Student: The target is a zinc protease from Enterobacteriaceae, possibly just one domain of it: MGYIGKCWRRPSAPSDRIEVRLQVNTGSLTESTQQSGFSHVIPRIALTQSGGLDAAQARSLWQQGVDPKRPMPPVIVSYDSTLYNLSLPNNRNDLLKEALTYLANISGKLTITPVTVNHALSSEDMVATWPADTKEGWWRYRLKGSALLGHDPAEPLKQPVDAAKIQSFYEKWLHP

The starting minibinder is: VDDFYRDDDGDSYFRFEHGDDHAVFRFSSPDVLLTIRTSFPDEFTEEVFELFLEALRRLLRRRR

Modelled complex:
Amino acid sequence: MGYIGKCWRRPSAPSDRIEVRLQVNTGSLTESTQQSGFSHVIPRIALTQSGGLDAAQARSLWQQGVDPKRPMPPVIVSYDSTLYNLSLPNNRNDLLKEALTYLANISGKLTITPVTVNHALSSEDMVATWPADTKEGWWRYRLKGSALLGHDPAEPLKQPVDAAKIQSFYEKWLHP
Amino acid sequence: VDDFYRDDDGDSYFRFEHGDDHAVFRFSSPDVLLTIRTSFPDEFTEEVFELFLEALRRLLRRRR
């Protein structure tokens, strides 16, 4: 099973849900040493901006996008990709439409300012959508002792974050 | 839809897979992979396909 550094696959029984996965082929290897941890900031900004939904709708979408029987991280950052994962109730094509609209807007419409960056990094609501135990367990276990730890996708931010530097990274993230 | 699409440049393709208990819509390009898997039932497959196509239109439009 080739799952380290790639998309996570569900090996368990069939789901009674609509599974939506968007993989963007940009990950922590895109970071320079001055951009350590920035790969996590972009998804957090994305999860805090509606893109066409208000903030309550975006939070509701992400809460409903977690299968309570088989929870998964909503976003997984790896060395070479970023995976967004939503598991929606099977009979809710209205939610599917919202999810796909939201995911499509992430790729090009993020507003990156000191306000949106601070909101993304400090929001209690967004902490609830990124299970720290799951992220740490998956990446640190697989990468412990590896020479790739210089680009460790689970490594926390080590310096204060400047919105202009995030914007520059986001532009590289879109056009690697 | 059970088609395999590749654009003129060969950079992107679309695939529809269908089994007894699921359907999968997949679009792949050098930059993105979008996958939707439904478990039940097949009667909404066309609506899901239309939503999938609209999402792709938006994703591909934002490459600048």

Structures and changes in binding all come from a model's predictions, with nothing measured at the bench.

What does F44->A do to the binder?

Tutor: It is predicted to bind more tightly, and becomes the reference. F44, on the binder's helix, only grazes the target's N93, and alanine does the same. The ring seems dispensable, but the contacts don't explain the gain.

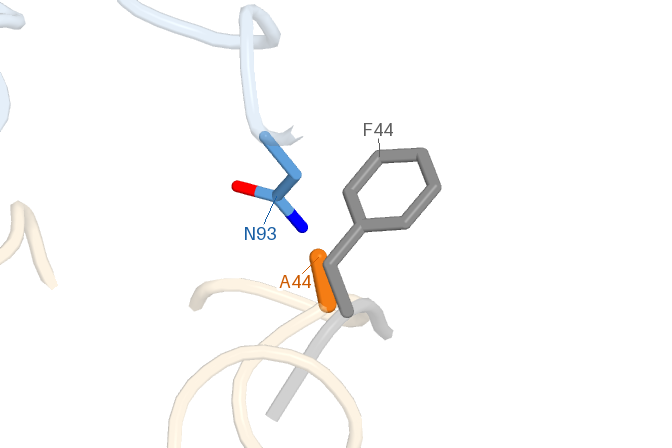
F44->A beside the target's N93, with the old side chain gray, the new one orange and target residues blue. These views use one predicted model apiece and draw its polar contacts as dashes; the text goes by what most predictions agree on, which may be fewer bonds.

Student: What about D21->Q/D31->N/L33->T/T35->I?

Tutor: The modelled interaction gets far weaker, with no reliable placement for the binder. In the reference, binder D21 rests on target P14, while binder D31, L33 and T35 form backbone hydrogen bonds with target N25, Q23 and R21, pairing a strand from each protein. Any of the four mutations could be responsible.

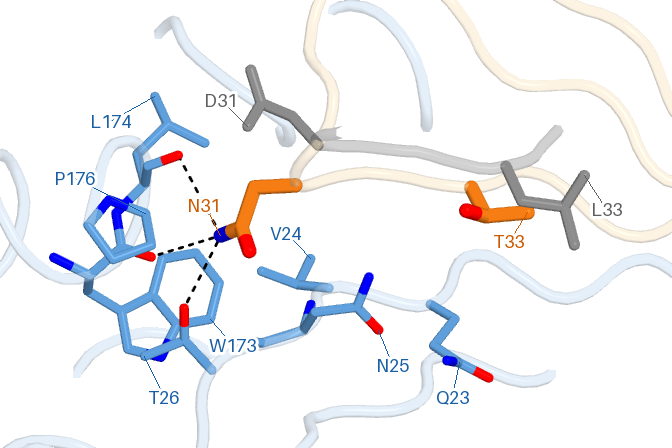
D31->N and L33->T near the target's Q23, N25 and P176.

Student: And L33->G/R37->N/R62->K/R63->Q?

Tutor: The score is essentially unchanged, so the reference stays. Binder positions 33 and 37 keep their bonds to target Q23 and E19, since these use the backbone. Binder K62 lacks arginine's hydrogen bonds to target N105 and S107, and Q63 gives up a faint touch on target P176. New packing on the target's I18 and L22 may compensate.

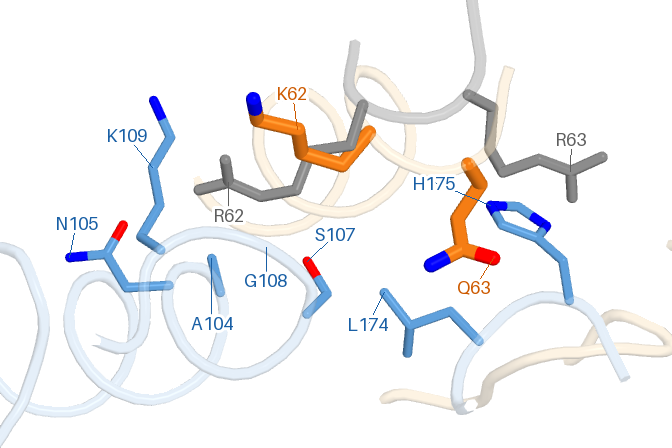
R62->K and R63->Q near the target's N105, S107 and K109.

Student: How does L51->D fare?

Tutor: It is expected to hurt. The binder's L51 lies against L96 and K97 on a target helix. Aspartate makes no lasting contact, the binder shifts, and its A55 leaves target L100. A short, charged side chain probably cannot replace leucine on this greasy surface.

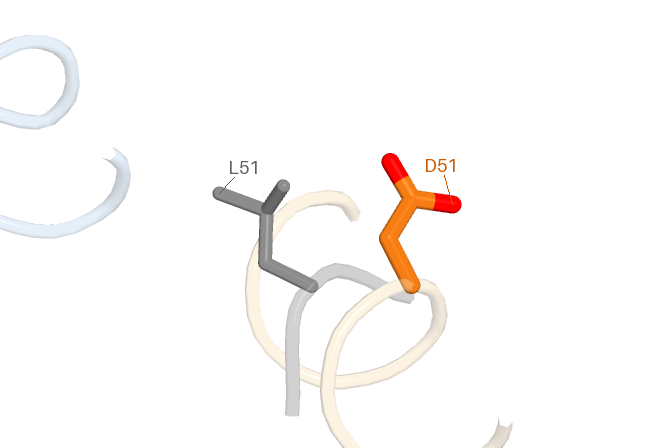
L51->D, with the old binder laid onto the new pose and no target residue near enough to draw.

Student: What happens with A55->R?

Tutor: That design is inferior by the score. Alanine sits on target L100, whereas arginine reaches target A104 and hydrogen-bonds to N105. Meanwhile the binder's L51 loses its packing and E47 loses its bond to target N93. The long side chain seems to disturb the fit between the helices.

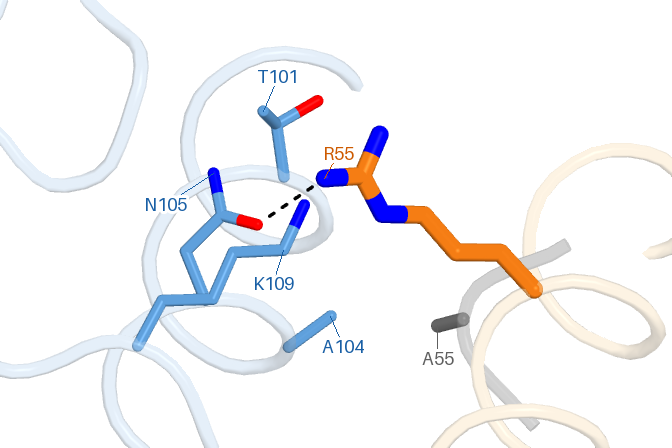
A55->R near the target's T101, A104 and N105.

Student: What of L33->Y/L34->E/E47->H/R63->F?

Tutor: It is much less likely to bind, by the model, which settles on no clear complex. The binder's L33 had paired with target Q23, L34 had packed against L22, E47 had bonded to N93, and R63 had brushed P176. A charge facing L22 is one plausible problem, but nothing isolates it.

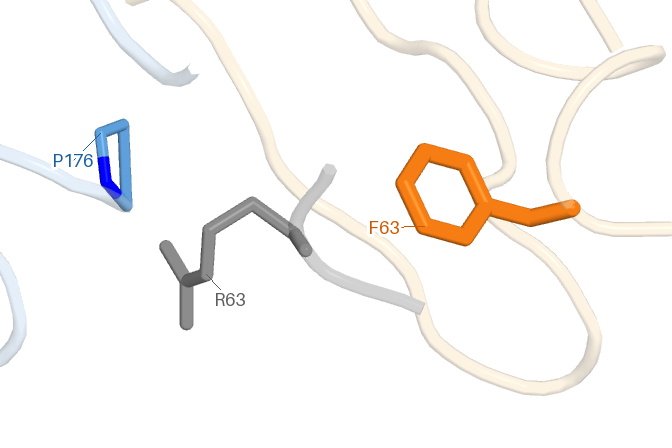
R63->F near the target's P176, with the variant laid onto the earlier pose.

Student: And A55->L?

Tutor: It is predicted to bind more weakly. Leucine keeps target L100 and adds L103 and A104, but the binder's L59 loses its hold on A104. With both arginine and leucine inferior, I infer that this spot suits a small side chain, even when a larger one touches more.

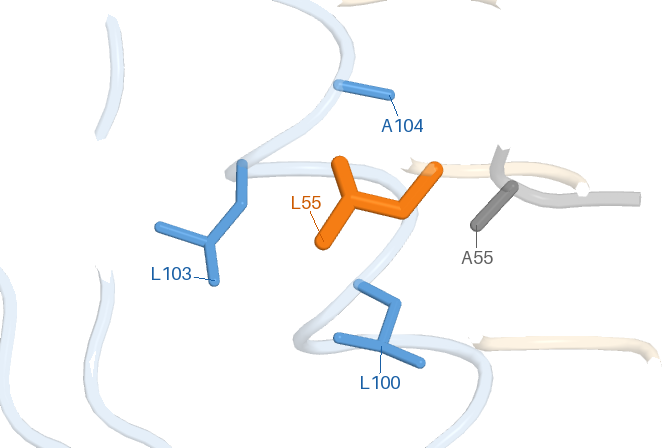
A55->L beside the target's L100, L103 and A104.

Student: What does L33->F do alone?

Tutor: It is expected to hurt badly. Leucine's backbone pairs with target Q23, but with phenylalanine the binder has no dependable position. The design with tyrosine here also fell sharply, while the one with glycine held level. A bulky ring may obstruct the pairing, though the contacts don't show how.

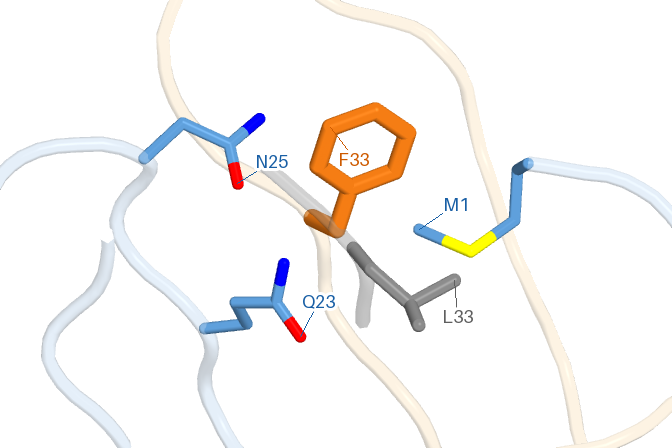
L33->F near the target's M1, Q23 and N25.

Student: How about R62->E?

Tutor: The modelled interaction becomes much weaker, and no convincing complex forms. Binder R62 lies near the target's positive K109, so reversing its charge might look attractive. But arginine also bonds to target N105 and S107 and packs against G108 and K109. Since the design with lysine held level, a long, positive side chain may matter more than those particular bonds.

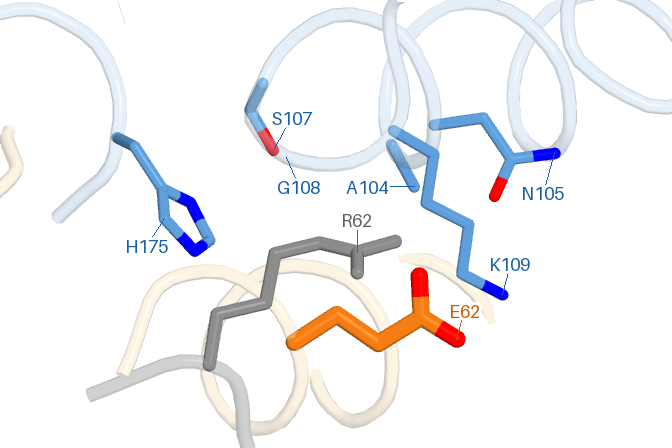
R62->E near the target's N105, S107 and K109, with the variant laid onto the earlier pose.

Student: And L59->E?

Tutor: It is far inferior by the score, leaving the binder's placement uncertain. Leucine packs against target A104, close to L22. Burying a carboxylate among these nonpolar groups would mean shedding its water for little return, which probably explains the drop.

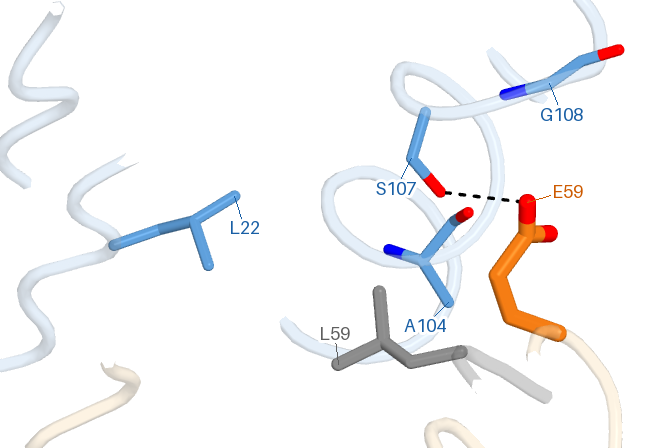
L59->E near the target's L22, A104 and S107.

Student: What comes of D31->N/L33->T/R37->E/L59->I?

Tutor: This design is more likely to bind, by the model, and is the new reference. The strand pairing holds, including binder T33 with target Q23. Binder N31 now rests on target W173 and bonds to the backbone of H175. Binder E37 forms a salt bridge with target R21, where arginine offered a like charge. Binder I59 keeps target A104 and adds S107 and P176.

No single mutation can take the credit. Still, D31->N and L33->T also appeared with D21->Q/T35->I, so that earlier drop probably involved one or both of those two.

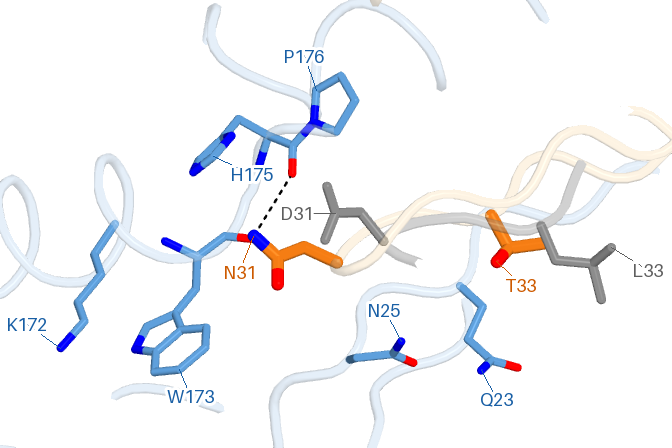
D31->N and L33->T near the target's Q23, N25, W173 and H175.

Student: What about N31->K/E47->A/V48->Y/E54->I?

Tutor: Predicted binding stays about level, and the reference is kept. The binder shifts, and its K31 trades target W173 and H175 for T26 and L174. Binder A47 loses the bond to target N93, and I54 loses a faint touch on K97. Binder Y48 keeps target L96, adds I18 and N93, and hydrogen-bonds to N90 and the N91 backbone. Gains and losses may cancel.

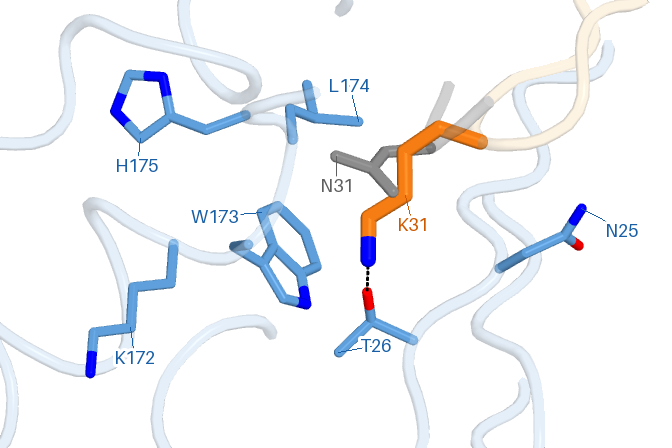
N31->K near the target's N25, T26 and L174.

Student: And D20->T/P30->N/P41->I/A55->G?

Tutor: It is predicted to bind far more weakly. Binder positions 20 and 41 have no stable target contact before or after. Binder N30 loses proline's backbone bond to target N25, and G55 hardly reaches L100. The binder moves, and its N31 lets go of target W173 and H175. Losing prolines and adding a helix glycine could loosen the fold, but the effects can't be separated.

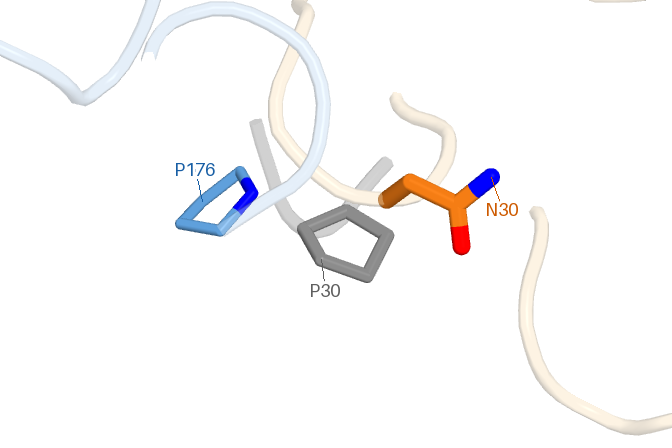
P30->N near the target's P176.

Student: How does P30->T do?

Tutor: It is expected to hurt. Threonine keeps the backbone bond to target N25, yet the binder shifts, and its S29, N31 and V32 lose their packing on target P176, W173 and H175, respectively. Proline's rigidity probably holds this loop against the end of the target chain.

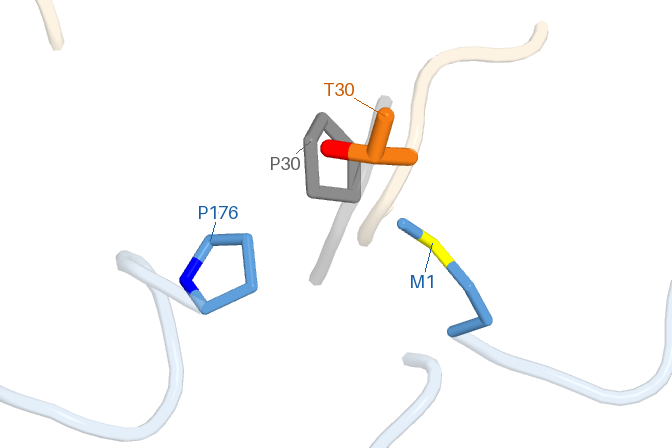
P30->T near the target's M1 and P176.

Student: What about I36->L?

Tutor: The modelled interaction gets stronger, so this becomes the reference. Isoleucine packs against target L100, while leucine reaches I18 and L96. Elsewhere, binder F27 gains target P176 and binder R58 gains A104. Leucine branches farther from the backbone, which may better fit the space between the target's strand and helix.

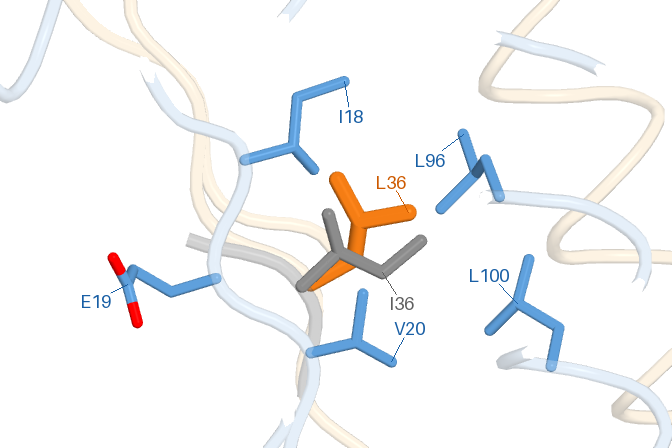
I36->L among the target's I18, V20, L96 and L100.

Student: And T35->I?

Tutor: It is inferior by the score. The backbone bond to target R21 survives, but binder F27 and S29 lose target P176, and binder N31 loses its bond to H175. Polar threonine may be a better neighbour for the arginine, though the local contacts don't explain those distant losses. This mutation may also have contributed to the drop with D21->Q/D31->N/L33->T/T35->I.

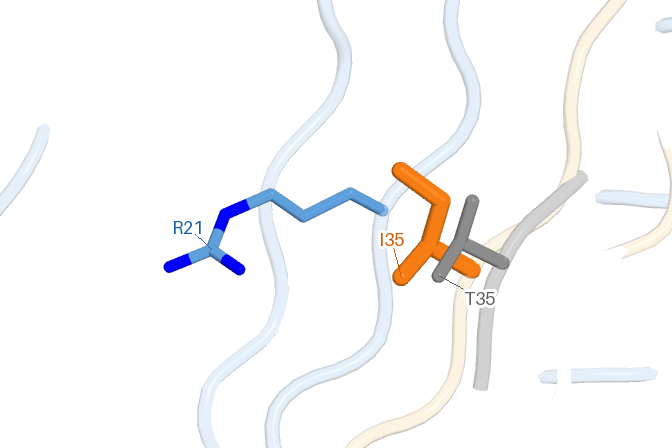
T35->I beside the target's R21.

Student: Which design is best overall?

Tutor: The one carrying D31->N/L33->T/I36->L/R37->E/F44->A/L59->I. It is predicted to bind far more tightly than the start, with a confidently modelled interface: VDDFYRDDDGDSYFRFEHGDDHAVFRFSSPNVTLTLETSFPDEATEEVFELFLEALRRILRRRR

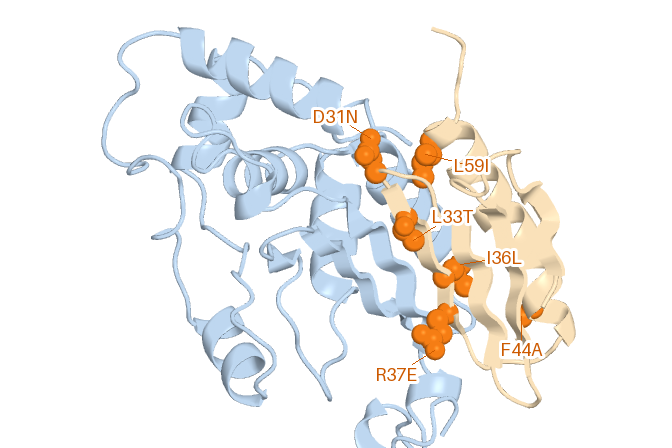
The final complex, with the target pale blue, the binder pale orange and side chains that differ from the start as orange spheres.

Student: So what does this target want from a binder?

Tutor: The predictions favor a strand whose positions 31, 33, 35 and 37 pair with the target's backbone at N25, Q23, R21 and E19. Threonine suits binder positions 33 and 35, and glutamate at 37 complements target R21. Between them, binder V32, L34 and L36 supply nonpolar packing against target L22, L100, I18 and L96. Binder P30 appears to steady the loop, where N31 reaches target W173 and H175.

On the binder's helix, they favor hydrophobic residues at 51 and 59, alanine at 44 and 55, and a positive side chain just beyond, at 62. They argue against acids at 51, 59 or 62, aromatic rings at 33, isoleucine at 35, bulk at 55, and replacing the proline at 30.